# Minibinder mutants against a bacterial PIN domain

The target is a bacterial PIN domain-containing protein.

Target sequence: MRVMLDTNIFISVIFFPSIQTRAFIKKLTDGHQIVACDYVIEELRLVTERKFPAKRKFLDRFFMELPLELVYTPKTLDIDEFPAMRDAKDLPILVTAILESVDVFVTGDKDFLVLDIDMPDIVTMAEFSEKY

Starting binder sequence: QPPVRIEKEDENGGFVVEFGFDEDAEEPYAAVQLQDKYGDLDFYLLTFKSLEESEEHRKLVESMNTIEEARKWAKENLN

In silico complex, binder last:
């Protein structure tokens, strides 16, 4: 399965590793493909520099050691073709997930989790570990 | 020195607080992750004026047991 992660999932697995997050990453690497969009990578870099500068080395190491598929957010969006989002900054991530036909989008954000769409499957980290 | 990490959970969620020292800024910090029972994640960074202040906060956090206590503490101690 192609599994896209949002920014906060990356922060959690990279900066706050636990038994749960390590098991989640192991499950992803054992049978799935981690997908990251450029919008999320840039947001993660900015958050790291502003909020967690001491963690930059962990960020660099994670991306060097873990294979991922990089995908690119469209530069122009026809927002009428996509579900409405309460926060407009969430739209580039959702659009990329849909257009790249990712199988699963892992997030803790309720704005994504309440969406009534068939694909991608939008789940929490715990739901992913249970379901897949 | 490696950071000191406090992890706790209850029925409403959990928290992770990491106390460390930022070599570049030359200040102690607490990096905070909160995750509620629905999987929603919040993050905070706290900084302290001294190692003594940081240690006082570490002891306070060690006495906490709920995500609500940790959230209140993090919000009250933002700069």
């Amino acid at each position: 399965m192609r599994v896209m992660l949002d920014t906060n999932i990356f922060i959690s697995v990279i900066f706050f590793p636990s038994i749960q997050t390590r098991a989640f990453i192991k499950k992803l690497t054992d049978g799935h493909q981690i997908v990251a969009c450029d919008y999320v990578i840039e947001e993660l870099r900015l958050v790291t520099e502003r909020k967690f500068p001491a963690k930059r080395k962990f960020l660099d190491r994670f991306f060097m050691e873990l294979p991922l598929e990089l995908v690119y957010t469209p530069k122009t969006l026809d927002i009428d073709e996509f579900p409405a989002m309460r926060d407009a900054k969430d739209l580039p991530i959702l659009v990329t997930a849909i257009l790249e036909s990712v199988d699963v989008f892992v997030t803790g954000d309720k704005d994504f989790l309440v969406l009534d769409i068939d694909m991608p499957d939008i789940v929490t980290m715990a739901e992913f570990s249970e379901k897949y | 020195q490696p950071p000191v990490r406090i992890e706790k959970e209850d029925e409403n969620g959990g928290f992770v607080v990491e106390f460390g020292f930022d070599e570049d800024a030359e200040e102690p910090y607490a990096a905070v992750q909160l995750q509620d029972k629905y999987g929603d994640l919040d993050f905070y960074l706290l900084t302290f004026k001294s190692l003594e202040e940081s240690e006082e906060h570490r002891k306070l956090v060690e006495s906490m047991n709920t995500i609500e206590e940790a959230r209140k503490w993090a919000k009250e101690n933002l700069n």

All structures and outcomes here are predicted by computer, and none comes from an experiment.

## The binder's sheet around target Phe16

What does Val16Ala do to the starting binder, our first template? Predicted affinity falls sharply. Binder Val16, on strand 2, rests against target Phe16, and the mutant cannot be placed reliably on the target. Alanine is probably too short to cover that ring.

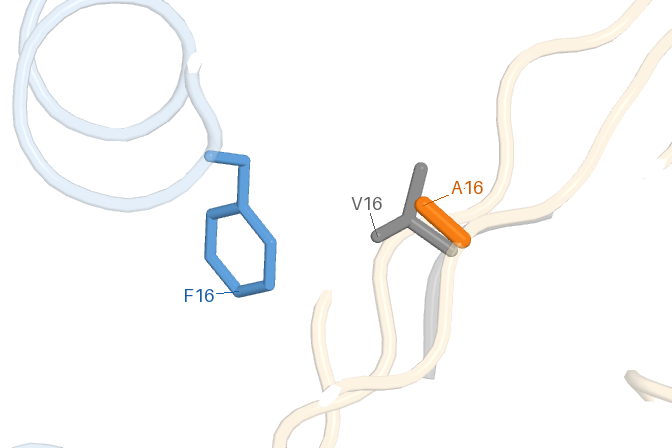
Val16Ala beside target Phe16, with the old side chain in gray, the new one in orange and the target in blue. Each close-up shows one of several predicted models, with close polar atoms joined by dashes; the description keeps to bonds found in a majority of the models.

How does Arg5Lys fare together with Val32Glu? The pair brings a large drop in predicted affinity and an uncertain binding mode. On strand 1, binder Arg5 touches target Phe16 and hydrogen-bonds to the backbone of Phe15 and Pro17, despite the nearby positive charge of Lys55. Binder Val32, on strand 3, only grazes Phe16. Lysine may miss arginine's bonds, or glutamate may disturb the sheet.

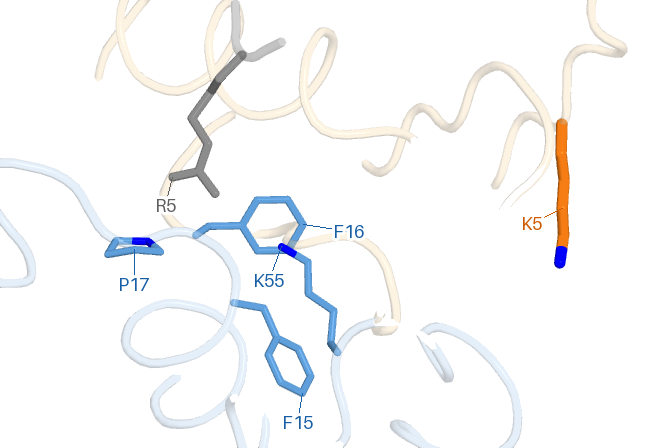
Arg5Lys overlaid on the template's pose, with target Phe15, Phe16, Pro17 and Lys55.

What follows from Asp22Ser on strand 2? Predicted affinity falls, and no dependable complex emerges. Binder Asp22 only brushes target Pro53 and Ala54, so its contacts do not explain the loss.

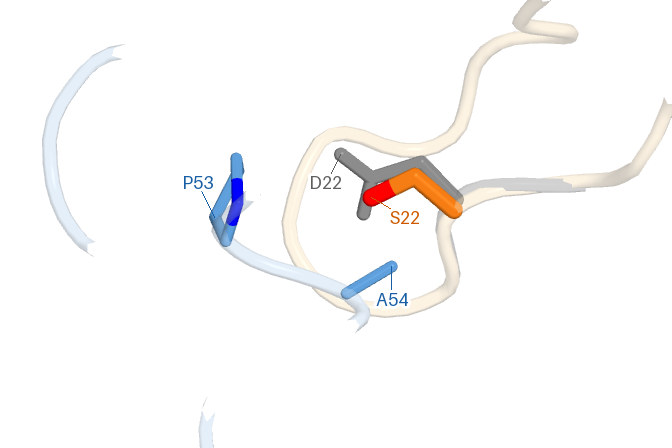
Asp22Ser near target Pro53 and Ala54.

What if strand 3 takes Ala31Gly, Val32Ser and Gln33Ala at once? Predicted affinity drops steeply, leaving the binder's placement unclear. In the template, Ala31 sits against target Phe16 and Phe52, while Gln33 touches Ser12 and Phe16 and hydrogen-bonds to the serine. The mutations remove contact surface, and glycine may loosen the strand, but their effects cannot be separated.

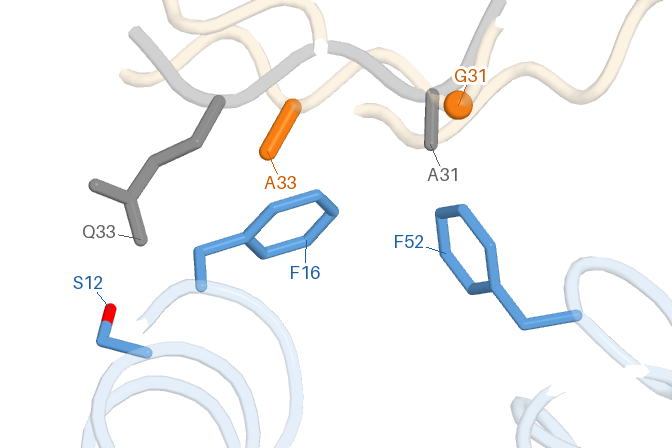
Gln33Ala and Ala31Gly with target Ser12, Phe16 and Phe52.

How does Glu18Arg, on strand 2, compare with the template? Its predicted affinity is far lower, and its pose is unresolved. Binder Glu18 forms a salt bridge with target Lys55, and arginine presumably turns that attraction into repulsion.

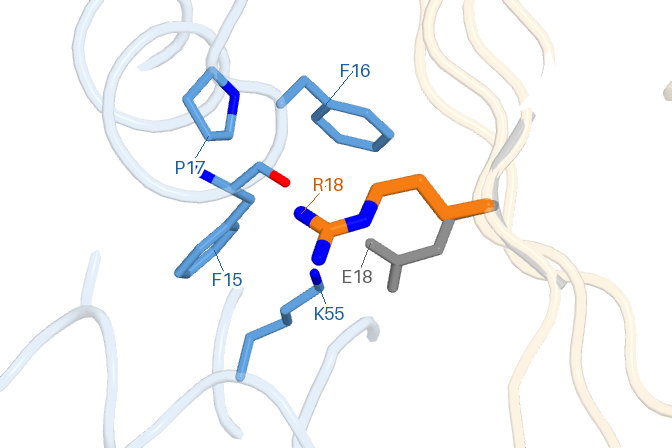
Glu18Arg overlaid on the template's pose, with target Phe15, Phe16, Pro17 and Lys55.

What does Gln33Ile do on strand 3? It lowers predicted affinity greatly and yields no trustworthy pose. Isoleucine's side chain cannot make glutamine's hydrogen bond to target Ser12, and its branch near the backbone may fit poorly beside Phe16.

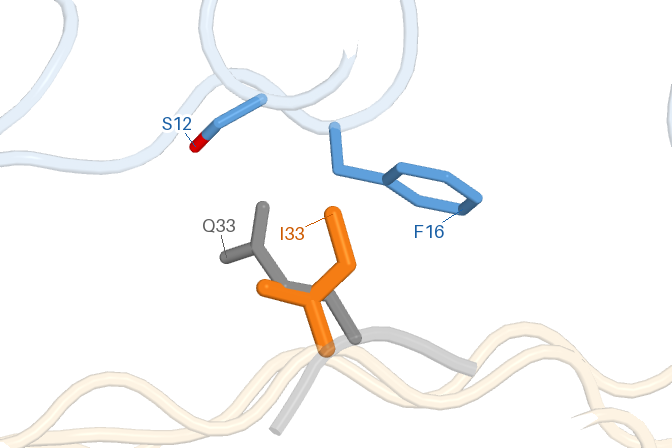
Gln33Ile beside target Ser12 and Phe16.

## Target Gly108 to Lys110 and the binder's periphery

What happens when Val16Ile joins Asp40Gln? Predicted affinity rises sharply, and this mutant becomes the template. Binder Ile16 keeps valine's contact with target Phe16 while offering more nonpolar surface. On strand 4, Asp40 lies against target Gly108, whereas Gln40 hydrogen-bonds to the backbone of Lys110.

Binder Leu41 also settles against Gly108 and forms a hydrogen bond between the two backbones, while Arg5 loses its bond to target Phe15. The longer, neutral glutamine may seat strand 4 better, though neither mutation is tested alone.

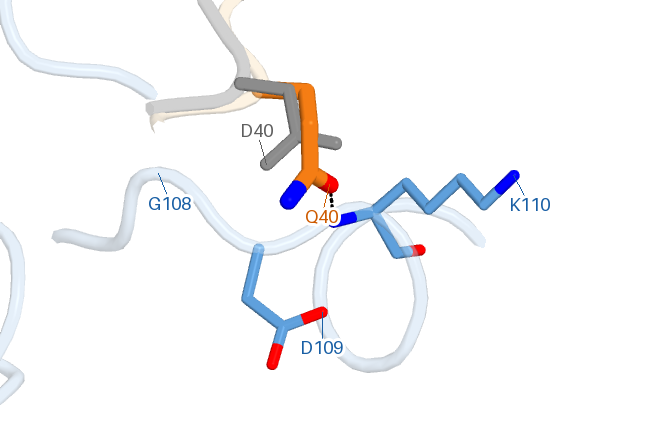
Asp40Gln with target Gly108, Asp109 and Lys110.

Does Leu78Glu, in the binder's C-terminal loop, change anything? Predicted affinity rises, so the mutation joins the template. Neither residue makes lasting contact with the target, which leaves the gain unexplained.

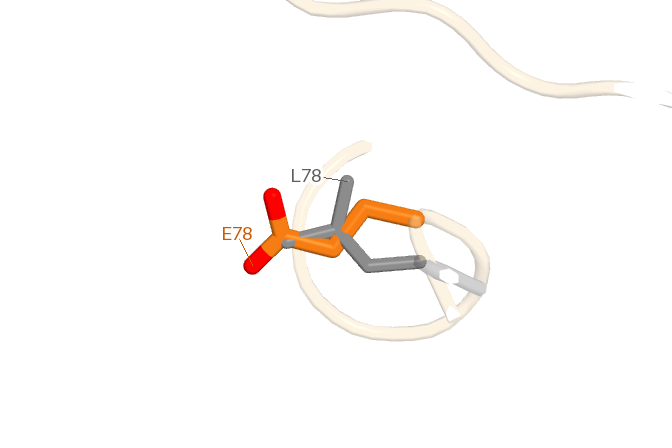
Leu78Glu, with no target residue near enough to show.

## The target surface from Asn8 to Gln20 and its neighbours

How do Arg5Leu, Gln33Lys and Glu69Ala act together? Predicted affinity falls a long way. Binder Leu5 gives up arginine's bond to the backbone of target Pro17. Lys33 still bonds to Ser12 and touches Phe16, and position 69, on helix 2, has no stable contact before or after. Binder Ile16 leaves target Phe16 as Leu45 meets Phe52. The lost contacts are plausible causes, as is the new charge at position 33.

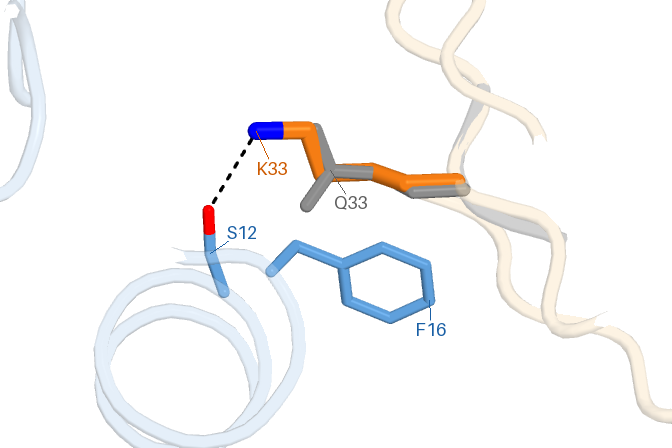
Gln33Lys beside target Ser12 and Phe16.

What comes of Gly39Asn, Gln40Asn and Phe43Asn on strand 4? There is a steep fall in predicted affinity, with no reliable pose. Binder Gly39 only skims target Gly108 and Thr124, but Gln40 bonds to the Lys110 backbone and Phe43 nestles among Asn8, Ile11, Ser12, Phe16 and Phe52. A small, polar asparagine probably fills that pocket poorly, although all three mutations may contribute.

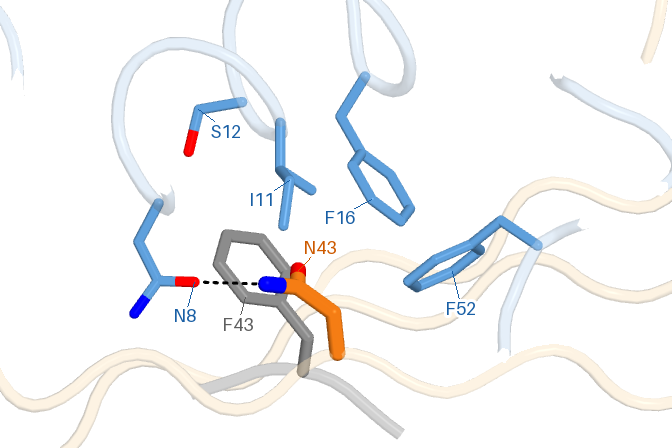
Phe43Asn among target Asn8, Ile11, Ser12, Phe16 and Phe52.

And Phe43Ile on its own? Predicted affinity again falls sharply. Isoleucine still reaches target Ile11, Phe16 and Phe52 but loses Asn8 and Ser12, and a new contact between binder Leu45 and Phe52 does not compensate. The pocket seems to need the reach and flat shape of a ring more than hydrophobicity alone.

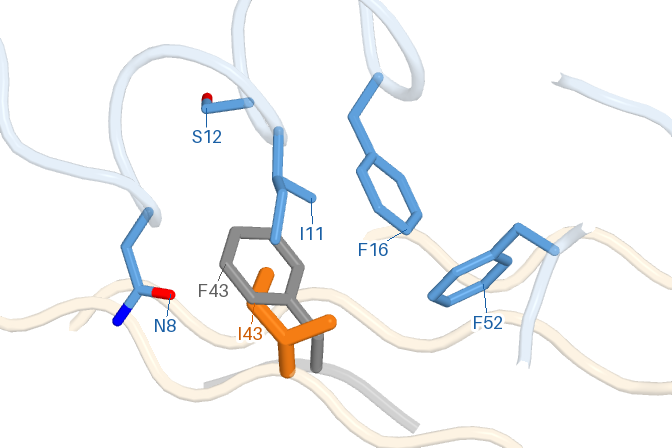
Phe43Ile among target Asn8, Ile11, Ser12, Phe16 and Phe52.

Where does Glu18Asp with Gln35Tyr lead? To much lower predicted affinity and an ill-defined complex. Aspartate keeps the charge that pairs with target Lys55 but may be too short to reach it. On strand 3, bulky tyrosine replaces a glutamine that hydrogen-bonds to target Gln20. Either mutation could be responsible.

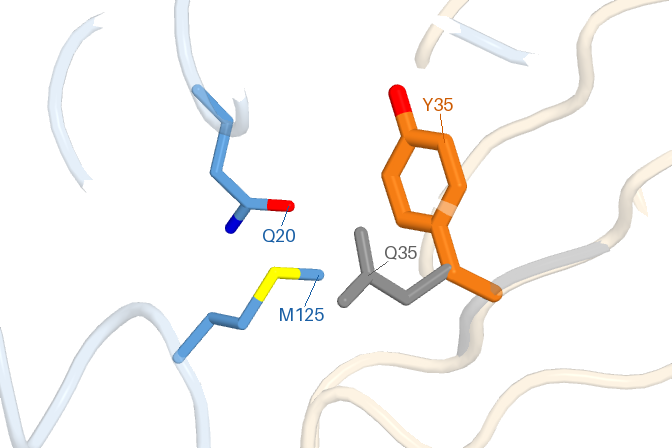
Gln35Tyr overlaid on the template's pose, with target Gln20 and Met125.

What is the effect of Arg5Phe, Asp24His and Gln40Arg? Together they cut predicted affinity heavily. Binder Phe5 merely brushes target Phe15, without arginine's bond to Pro17. Arg40 leans on target Lys110 but lacks glutamine's bond to its backbone, and loop residue 24 loses a faint contact with target Arg56. Giving up hydrogen bonds to the target's backbone is a likely cost.

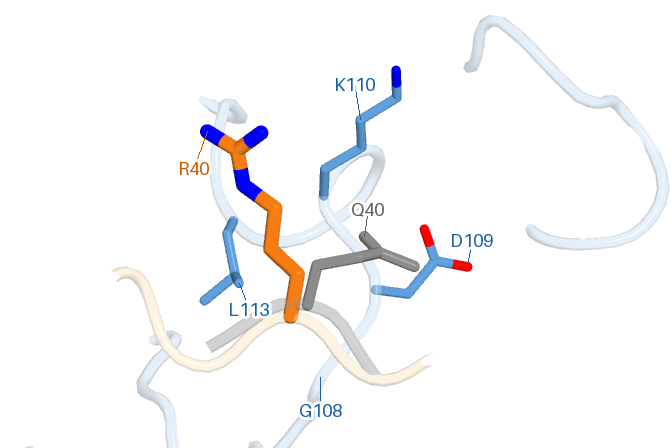
Gln40Arg with target Gly108, Asp109, Lys110 and Leu113.

## Around target Phe52 and Ser12

How does the binder respond to Ala31Tyr, Phe43His and Leu45Gly? Predicted affinity rises, and all three enter the template. Tyr31 keeps alanine's contacts with target Phe16 and Phe52, extends to Ala54 and Lys55, and hydrogen-bonds to the Ala54 backbone. His43 retains phenylalanine's partners except Ser12, and its own backbone bonds to target Lys51. On strand 4, Gly45 largely gives up leucine's contact with Lys51.

Elsewhere, binder Asp24 gains a salt bridge with target Arg56, and Gln33 presses against Ser12. Histidine preserves a flat ring in the pocket, and glycine may make room for tyrosine, but the gain belongs to the combination.

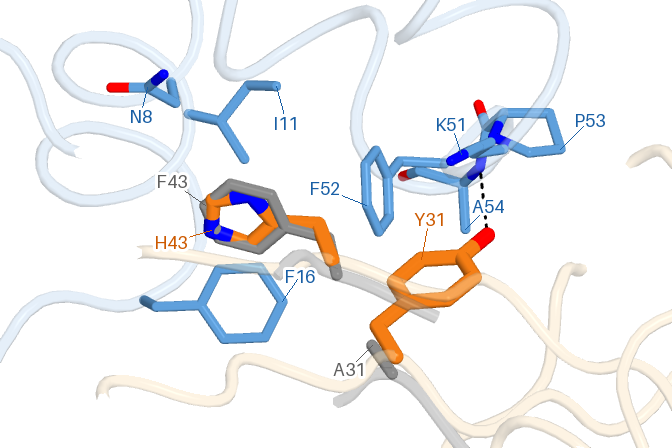
Phe43His and Ala31Tyr with target residues including Asn8, Phe16, Lys51, Phe52 and Ala54.

What about Glu7Tyr paired with Gln33Val? Predicted affinity ends up far below the template's. On strand 1, Tyr7 loses glutamate's marginal contact with target Ser18. Val33 keeps target Phe16 but neither touches nor bonds to Ser12. Binder Gln35, Gln40 and Leu41 lose their hydrogen bonds too, while Arg5 lies against target Pro17 and near the like charge of Lys55. This pattern suggests that the sheet shifts.

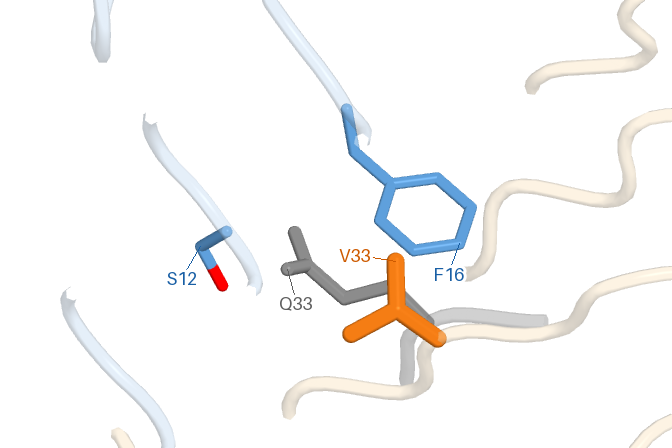
Gln33Val beside target Ser12 and Phe16.

How does Gln33Leu fare alone? Predicted affinity falls. Leucine fits against target Ser12 and Phe16 but cannot hydrogen-bond to the serine. Binder Leu41 and His43 gain bonds to target Asn8, and Leu41 reaches Ile9, yet the Asp24 salt bridge and the bonds from Gln35 and Gln40 disappear. Glutamine's polar tip may help align the wider interface.

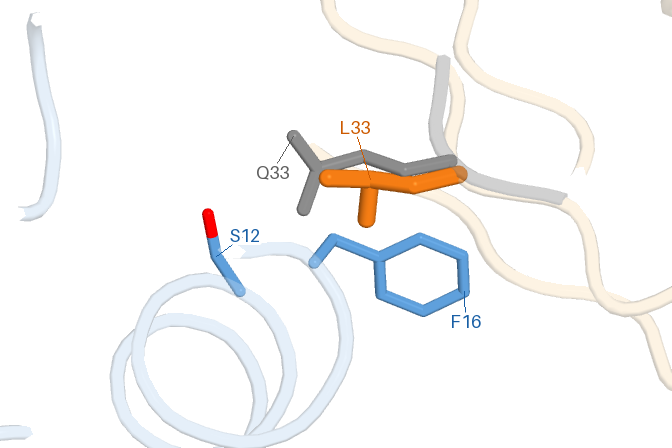
Gln33Leu beside target Ser12 and Phe16.

## The whole interface

The best design carries Val16Ile, Ala31Tyr, Asp40Gln, Phe43His, Leu45Gly and Leu78Glu, and its predicted affinity is far above that of the starting binder.

Its sequence: QPPVRIEKEDENGGFIVEFGFDEDAEEPYAYVQLQDKYGQLDHYGLTFKSLEESEEHRKLVESMNTIEEARKWAKENEN

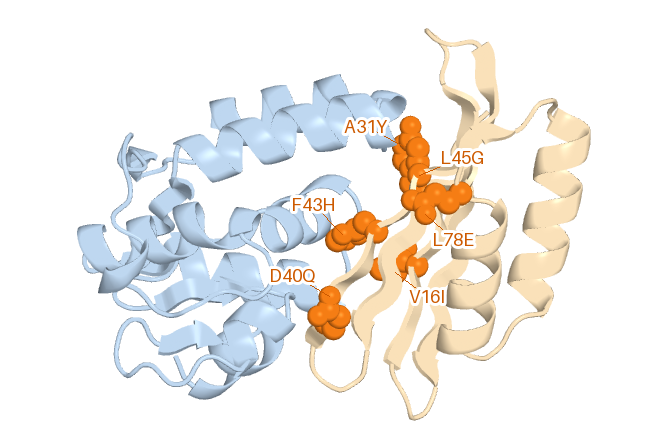
The final complex, with the target in pale blue, the binder in pale orange and side chains that differ from the start as orange spheres.

The predictions favor a sheet that covers target Phe16 and Phe52. On the binder, that means a branched nonpolar residue at position 16 and a flat ring at 43, with His43 doing well in the company of Tyr31 and Gly45.

Around this core, they favor specific polar pairs between binder and target: Arg5 with the Pro17 backbone, Gln33 with Ser12, Gln35 with Gln20, Gln40 with the Lys110 backbone, and the backbones of Leu41 and Gly108. Acidic Glu18 and Asp24 complement target Lys55 and Arg56. Binder Asp22 and Glu78 are also preferred, for less clear reasons.

The clearest things to avoid are alanine at binder position 16, a positive charge at 18, a nonpolar side chain at 33 and loss of the ring at 43. Replacing Arg5 also looks unfavorable, though it is only tested alongside other mutations.